The target is a chromo (chromatin organization modifier) domain-containing protein from Hirsutella rhossiliensis.

Target sequence: MQGEKLWAIEAILDSKRTKQKGFQYHILWRGFDLEQATWEPLQNVVNAHIAIRDFEKHSKNKPRPTKQEVQNARLQAQQDVEESEAME

Starting nanobody, numbered sequentially along the chain: QVQLQESGGGLVQPGGSLRLSCAASGRIRDSDYLSWFRQAPGKEREFVAVAGWSSDMTFYADSVQGRFTVSRDDAKNTVYLQMNSLKPEDTAVYYCAIGRGGLYRNLPAYWGQGTQVTVSA

Here is the predicted structure of the unmutated complex.
Amino acid sequence: MQGEKLWAIEAILDSKRTKQKGFQYHILWRGFDLEQATWEPLQNVVNAHIAIRDFEKHSKNKPRPTKQEVQNARLQAQQDVEESEAME
Amino acid sequence: QVQLQESGGGLVQPGGSLRLSCAASGRIRDSDYLSWFRQAPGKEREFVAVAGWSSDMTFYADSVQGRFTVSRDDAKNTVYLQMNSLKPEDTAVYYCAIGRGGLYRNLPAYWGQGTQVTVSA
């Protein structure tokens, strides 16, 4: 098959909550430029514990996800992994 | 859960343009990434482009950067690949795919059947 492609989080740059997309983090990807940073839904980032911790230390006035949002995101992330593994 | 159908492939001259469509049936999740891959005869399938559904990510393989553009129509549940300045080496079967389960996975879970693009003089 194809060689492995890794989309690793380098850092979290920002956060926001909007009506349309809910809570999002602004993500810098390893090996990509700052201008290529993307806004990601919580579900895709929720398990990046070190990056989240570092961001929260340095960004006191930015939104944080609620406990319920985190719980929902973790459950969905786990379901997505299980579904993808079943397709292999 | 999700079925994908590519269309818009065909025969085109070098320097020409073509637009591929990928229609999705079923629910696309906020966490999904829609990707284009291609496979030329005798070669392994290779990444071409990715766009997030809720994410604003748009990334391209180096070989197509500046020539190909991903766009989408949310109302039609459809993603497009605009291919400009086509070269013979772009000849391949093009697949659309949905990656689910995070960004670190190397293979999407859902795949279309593919559409042939042929670039020849």
């Amino acid at each position: 098959m194809q060689g492995e492609k890794l989309w690793a989080i380098e850092a979290i740059l920002d956060s926001k909550r909007t009506k349309q997309k809910g809570f999002q983090y602004h993500i810098l990807w390893r090996g990509f430029d700052l201008e290529q940073a993307t806004w990601e839904p919580l579900q895709n980032v929720v398990n990046a514990h070190i990056a989240i911790r570092d961001f929260e230390k340095h960004s006191k006035n930015k939104p944080r996800p609620t406990k319920q949002e985190v719980q929902n995101a973790r459950l969905q992330a786990q379901q997505d992994v299980e579904e993808s593994e079943a397709m292999e | 859960q999700v079925q994908l159908q590519e269309s818009g492939g065909g025969l085109v001259q070098p320097g020409g343009s073509l637009r591929l469509s990928c229609a999705a049936s079923g629910r696309i999740r906020d966490s999904d990434y829609l990707s284009w891959f291609r496979q030329a005869p005798g070669k392994e399938r290779e990444f071409v482009a990715v766009a997030g559904w809720s994410s604003d990510m748009t990334f391209y393989a180096d070989s197509v950067q500046g020539r190909f553009t991903v766009s989408r129509d949310d109302a039609k549940n459809t993603v497009y690949l605009q291919m400009n300045s086509l070269k013979p080496e772009d000849t391949a079967v093009y697949y659309c795919a949905i990656g689910r389960g995070g960004l670190y996975r190397n293979l999407p879970a859902y795949w279309g059947q593919g559409t042939q693009v042929t670039v020849s003089a």

All structures and binding effects described here are computer predictions, not laboratory measurements.

The first candidate makes the swap F59L in the binder's CDR2, where Phe59 rests against the target's Trp7, Trp29 and Phe32. Is predicted binding tighter, looser or the same? Looser. The pose shifts, and Leu59 keeps Trp29 and Phe32 but trades Trp7 for Gln36 and Thr38. This aromatic cluster probably prefers a broad ring. The starting nanobody remains the working design, against which candidates are compared.

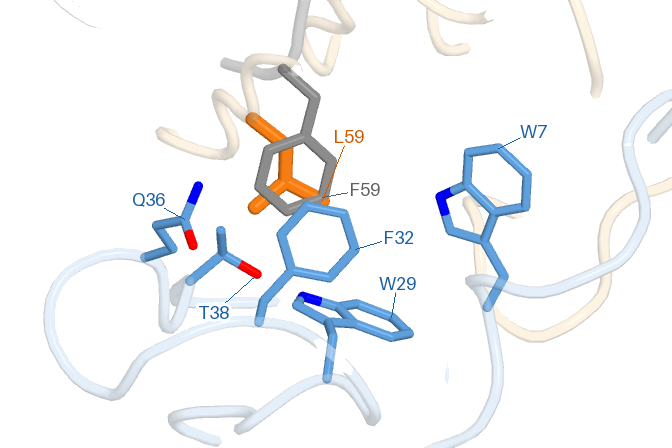
F59L beside target Trp7, Trp29 and Phe32, with the old side chain gray, the new one orange and target residues blue. Only one of the repeated predictions is pictured each time, with dashes for its possible hydrogen bonds; the text follows the consensus of the predictions, so the two can differ.

F59Y changes the same ring, together with A109I in CDR3, where Ala109 grazes target Ser84. Any predicted binding penalty? None, and no real bonus either. Tyr59 loses target Trp29, while Ile109 settles against Ser84 and Met87. A loss and a gain may cancel, and neither swap is kept.

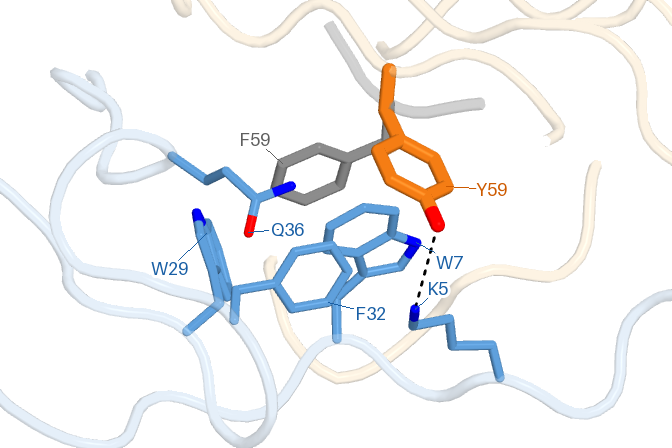
F59Y with target Trp7, Trp29 and Phe32.

In CDR1, binder Ser31 hydrogen-bonds to target Gln43 and Asp80, and through its backbone to Asn44. What effect does S31K have on predicted binding? Strongly negative. The model finds no reliable way to dock this candidate. Lysine could in principle pair with Asp80, but it is probably too long for serine's niche.

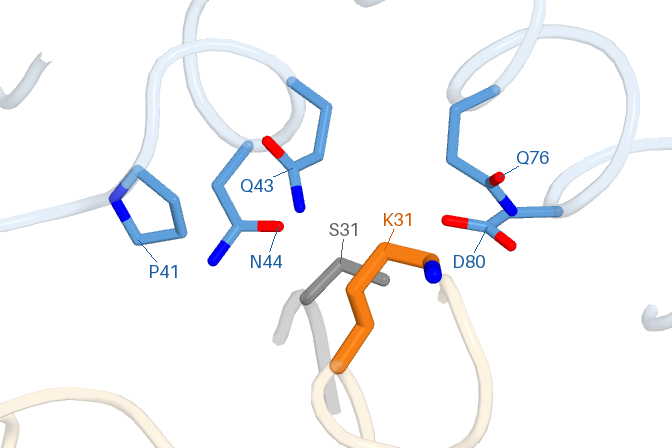
S31K with target Gln43, Asn44 and Asp80.

S31D replaces that same hydrogen-bonding serine, alongside L103F in CDR3, where Leu103 leans on target Trp29. Tighter, looser or the same? Much looser, the model predicts, with no trustworthy pose. Aspartate may be repelled by target Asp80, though the paired swaps cannot be judged separately. Both are dropped.

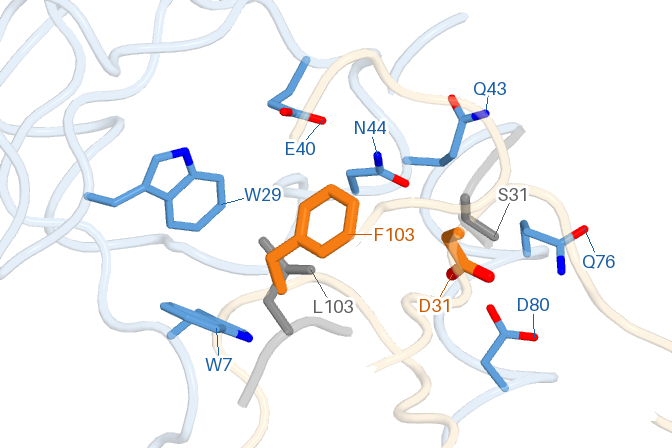
S31D and L103F with target Trp29, Gln43, Asn44 and Asp80.

Binder Ser55, in CDR2, hydrogen-bonds to target Glu40. Does S55W carry a predicted penalty? Yes, a large one. The complex cannot be modelled with confidence. Tryptophan removes the hydroxyl and likely crowds a loop that lies close against the target's strand.

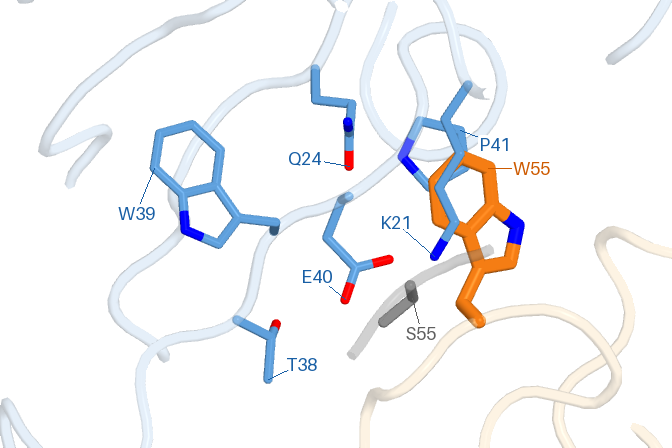
S55W with target Trp39, Glu40 and Pro41.

Binder Tyr33, in CDR1, hydrogen-bonds to target Glu40 and Asn44 and also lies against Asn44. What is the predicted effect of Y33R? Negative. Arg33 forms a salt bridge with Glu40 but loses Asn44. The new charge pair apparently cannot replace a ring that fits against one neighbor while its hydroxyl serves both, so tyrosine stays.

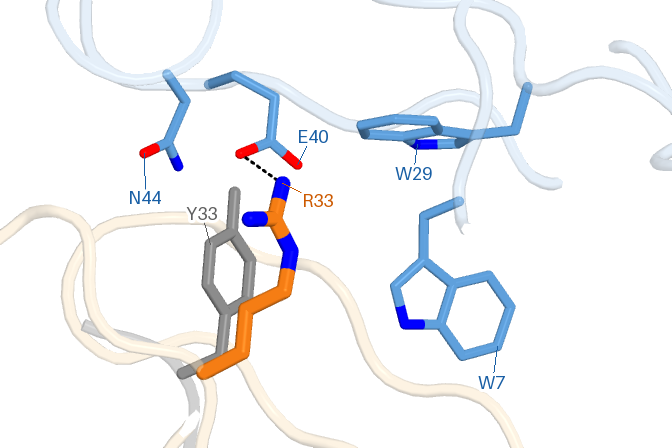
Y33R with target Glu40 and Asn44.

A109L, on its own, replaces the CDR3 alanine that just brushes target Ser84. What is the predicted verdict: tighter, looser or the same? Tighter. Leu109 lies along Glu83, Ser84 and Met87 on a target helix, probably burying surface that alanine is too short to cover. This candidate becomes the working design.

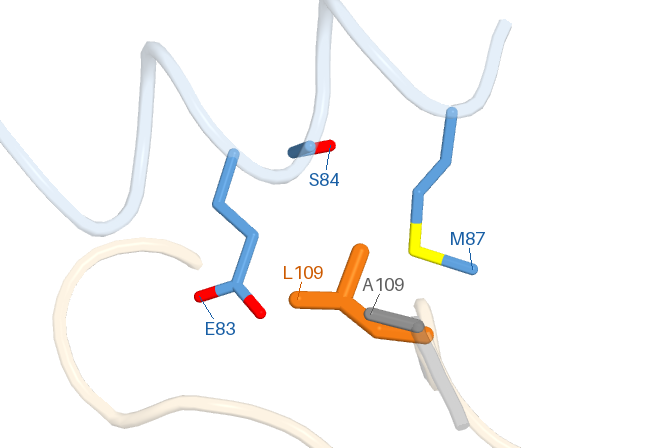
A109L with target Glu83, Ser84 and Met87.

The next candidate combines D56G and L103M. Binder Asp56, in CDR2, sits against target Thr38 and Trp39 and hydrogen-bonds to the Trp39 backbone, including a backbone-to-backbone link; Leu103 now has no consistent partner. Is a penalty predicted? Yes, a heavy one. No dependable pose emerges. Glycine may loosen the pairing with the target's strand, but Met103 could also contribute, and both swaps are discarded.

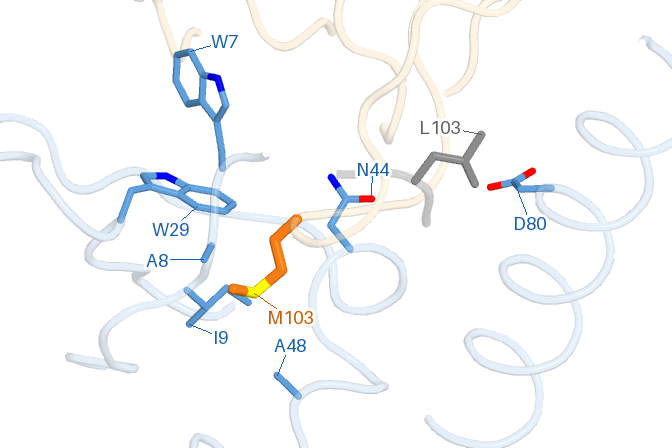
L103M, with the candidate laid onto the earlier design's pose, near target Trp7, Ile9 and Trp29.

L103F changes that unengaged leucine, while L109D replaces the one covering target Glu83, Ser84 and Met87. What is the effect on predicted binding? Negative. Phe103 reaches target Ile9 and Trp29, but Asp109 offers only a hydrogen bond to Ser84. Lost nonpolar cover and an acid near Glu83 plausibly outweigh the added ring. Neither swap carries forward.

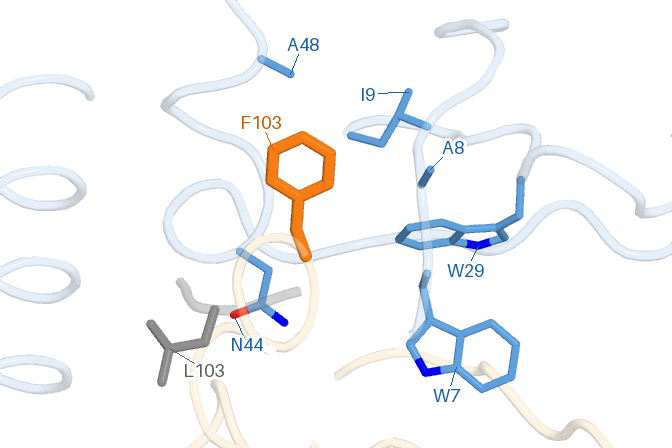
L103F, with the old binder laid onto the new pose, near target Ile9 and Trp29.

S35Q alters a CDR1 serine with no lasting target contact, and F59W alters the ring against target Trp7, Trp29, Phe32 and now Gln36. Tighter, looser or the same? Tighter, by prediction. Trp59 retains the aromatic partners and reaches Met1, while Gln35 lightly touches Gly3 and Trp7. The larger ring may fill the cluster better, but the credit belongs to the pair, and both enter the working design.

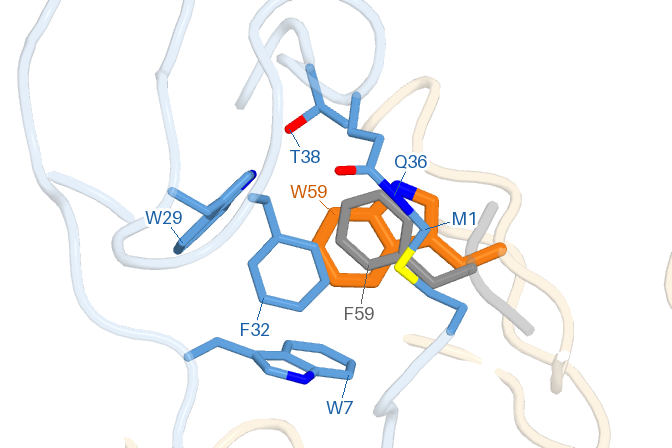
F59W with target Met1, Trp7, Trp29 and Phe32.

W59F reverts the ring that meets target Met1 and the aromatic cluster, and L109D replaces the leucine now resting on Ser84 and Met87. Any predicted penalty? Yes. Phe59 still meets the cluster but loses Met1, and Asp109 hydrogen-bonds to Ser84 but gives up Met87. Both candidates with Asp109 fare worse, which casts suspicion on it without isolating it. The working design is unchanged.

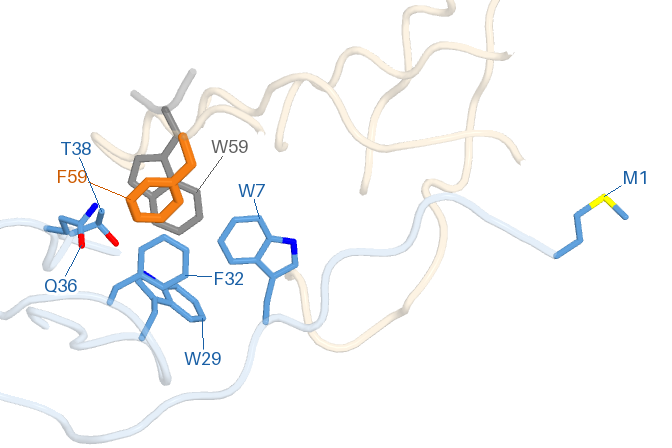
W59F with target Met1, Trp7, Trp29 and Phe32.

Binder Tyr104, in CDR3, makes only glancing contact with target Leu6. What does Y104K do to predicted binding? Improves it. Lys104 forms a salt bridge with target Glu88, while binder Arg105 gains a hydrogen bond to the Trp7 backbone and binder Tyr110 settles against Glu83. A positive charge seems to suit this acidic end of the target better than an underused ring. Lys104 joins the working design.

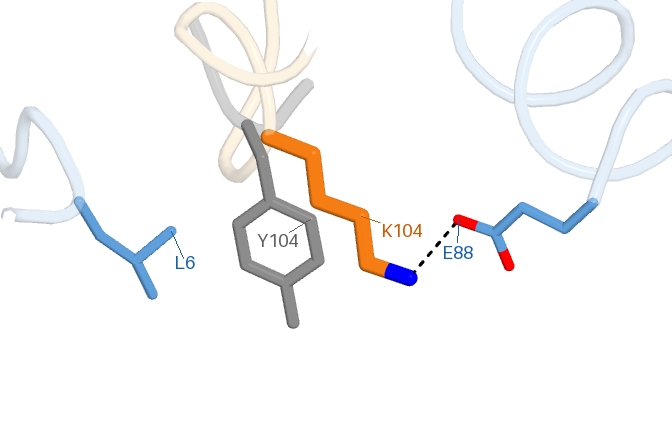
Y104K with target Leu6 and Glu88.

W59S replaces the tryptophan nestled among target Trp7, Trp29, Phe32 and Gln36. Is the prediction tighter, looser or the same? Far looser. Ser59 holds no stable contact with the target. As with leucine at this position, the result suggests that the cluster needs a large aromatic partner, so Trp59 stays.

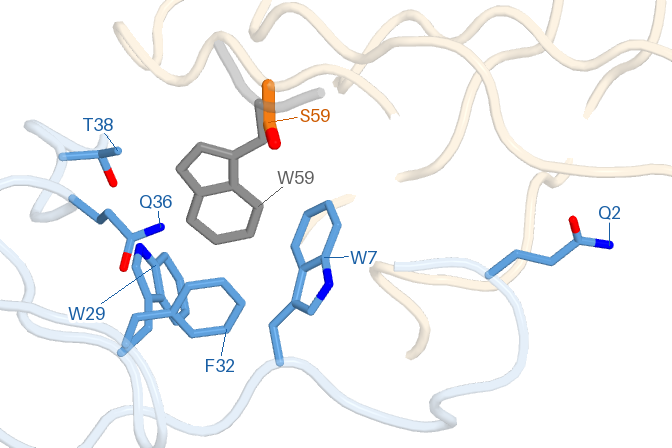
W59S with target Trp7, Trp29, Phe32 and Gln36.

Binder Arg29, in CDR1, forms salt bridges with target Asp80 and Glu83. Is there a predicted cost to R29E? Yes, a severe one. The model cannot place this candidate convincingly. Reversing the charge likely turns attraction to the acidic helix into repulsion.

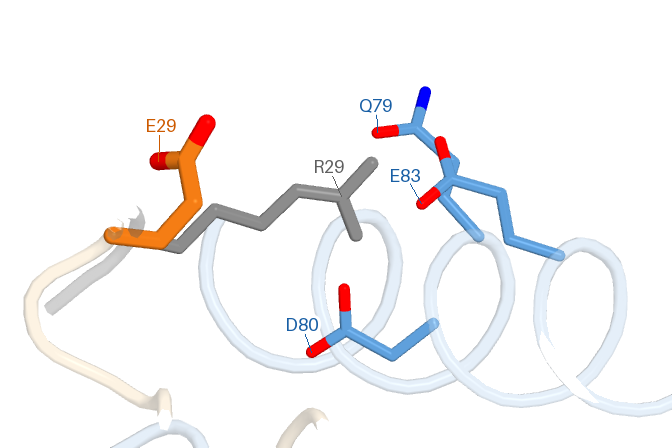
R29E with target Asp80 and Glu83.

Q35N shortens a glutamine that skims target Trp7, and Y110G removes a CDR3 tyrosine that hydrogen-bonds to Glu83 and covers Glu83 and Met87. What is the predicted effect? Strongly negative. Asn35 loses touch, Gly110 only grazes Met87, and binder Lys104 and Arg105 lose contacts too. Removing the ring may unsettle CDR3, though Asn35 cannot be cleared of blame. Both are rejected.

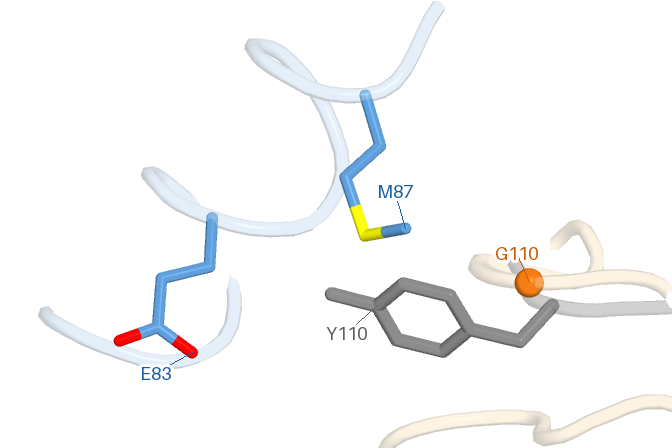
Y110G with target Glu83 and Met87.

M57Q changes a CDR2 methionine lying against target Trp7, Trp29 and Thr38, while L109N changes the leucine on Ser84 and Met87. Tighter, looser or the same? Much looser in the prediction, with no credible pose. Each swap puts a polar amide where a nonpolar side chain covers the target, so either or both could be responsible. Neither is kept.

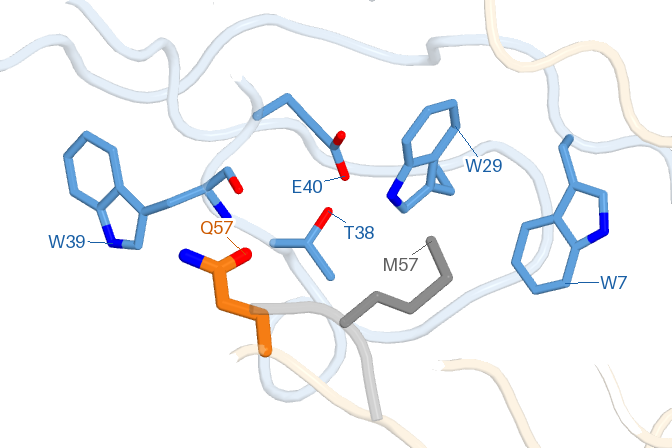
M57Q with target Trp7, Trp29 and Thr38.

Binder Leu107, in CDR3, has only a slight brush with target Leu6. Any predicted penalty from L107V? None to speak of, and no bonus. Val107 makes no regular contact, consistent with a peripheral position. The salt bridge from binder Lys104 to target Glu88 also disappears, so that bridge alone may not explain the earlier gain. The working design keeps Leu107.

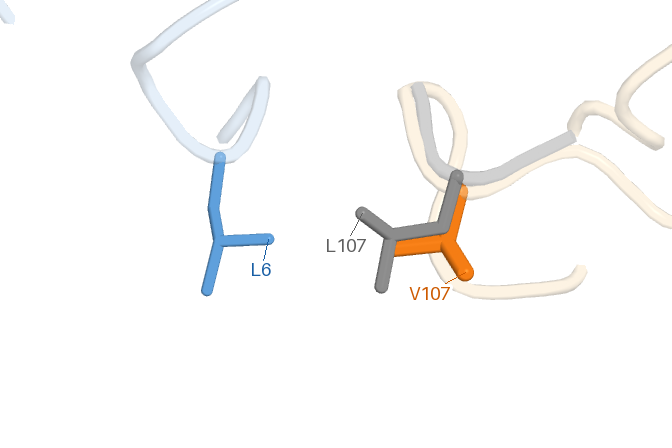
L107V with target Leu6.

R105Y replaces a CDR3 arginine that lies against target Trp7 and Trp29 and hydrogen-bonds to the backbones of Trp7 and Asn44. With it comes Y110W, at the tyrosine engaging Glu83 and Met87. What is their effect on predicted binding? Negative. Tyr105 finds no steady partner, Trp110 keeps only Met87, and binder Lys104 loses Glu88. The lost hydrogen bonds at both positions may matter, and both swaps are left out.

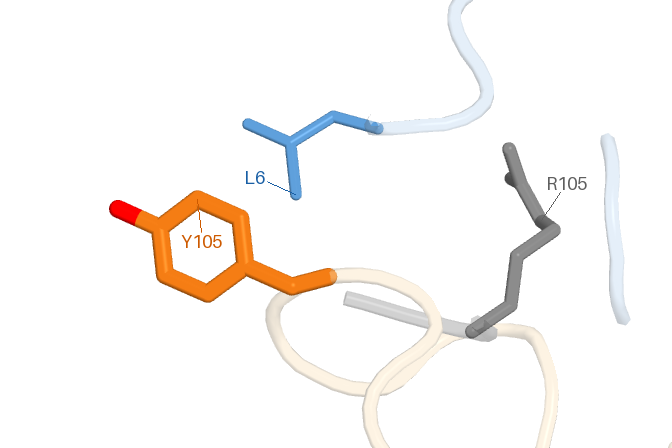
R105Y, with the old binder laid onto the new pose, near target Leu6.

The best design overall is the working design carrying S35Q, F59W, Y104K and A109L. It is predicted to bind far better than the starting nanobody, and its interface is modelled with confidence.

Final sequence: QVQLQESGGGLVQPGGSLRLSCAASGRIRDSDYLQWFRQAPGKEREFVAVAGWSSDMTWYADSVQGRFTVSRDDAKNTVYLQMNSLKPEDTAVYYCAIGRGGLKRNLPLYWGQGTQVTVSA

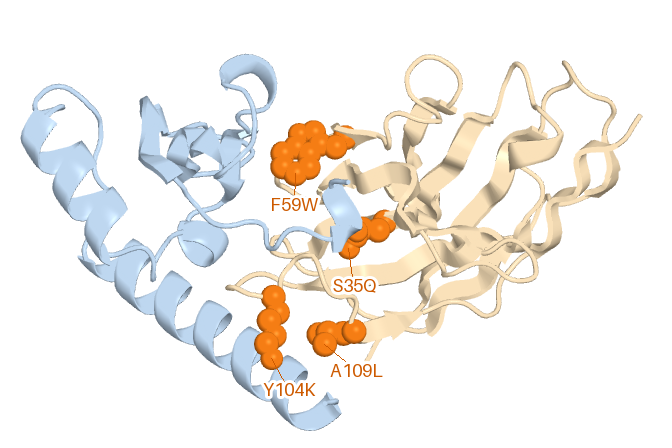
The whole final complex, with the target pale blue, the binder pale orange and side chains that differ from the start as orange spheres.

The predictions favor a binder that covers the target's aromatic cluster of Trp7, Trp29 and Phe32. Position 59 does best with a large aromatic side chain, tryptophan in company with Gln35, and is supported by Met57 and by Arg105, which adds hydrogen bonds to the target's backbone.

Along the target's acidic stretch from Asp80 to Glu88, they favor positive charges at binder positions 29 and 104, with Arg100 also pairing with Glu83 though never varied. The neighboring Ser84 and Met87 are best served by nonpolar cover from Leu109, beside Tyr110 with its ring and hydroxyl.

Around target Trp39 to Asn44, the predictions favor keeping precise hydrogen bonds: small serines at binder positions 31 and 55, tyrosine at 33, and Asp56 against the strand. They argue against enlarging those serines, shrinking the ring at 59, placing acids opposite the acidic helix, or trading a close-fitting side chain for a lone salt bridge or hydrogen bond.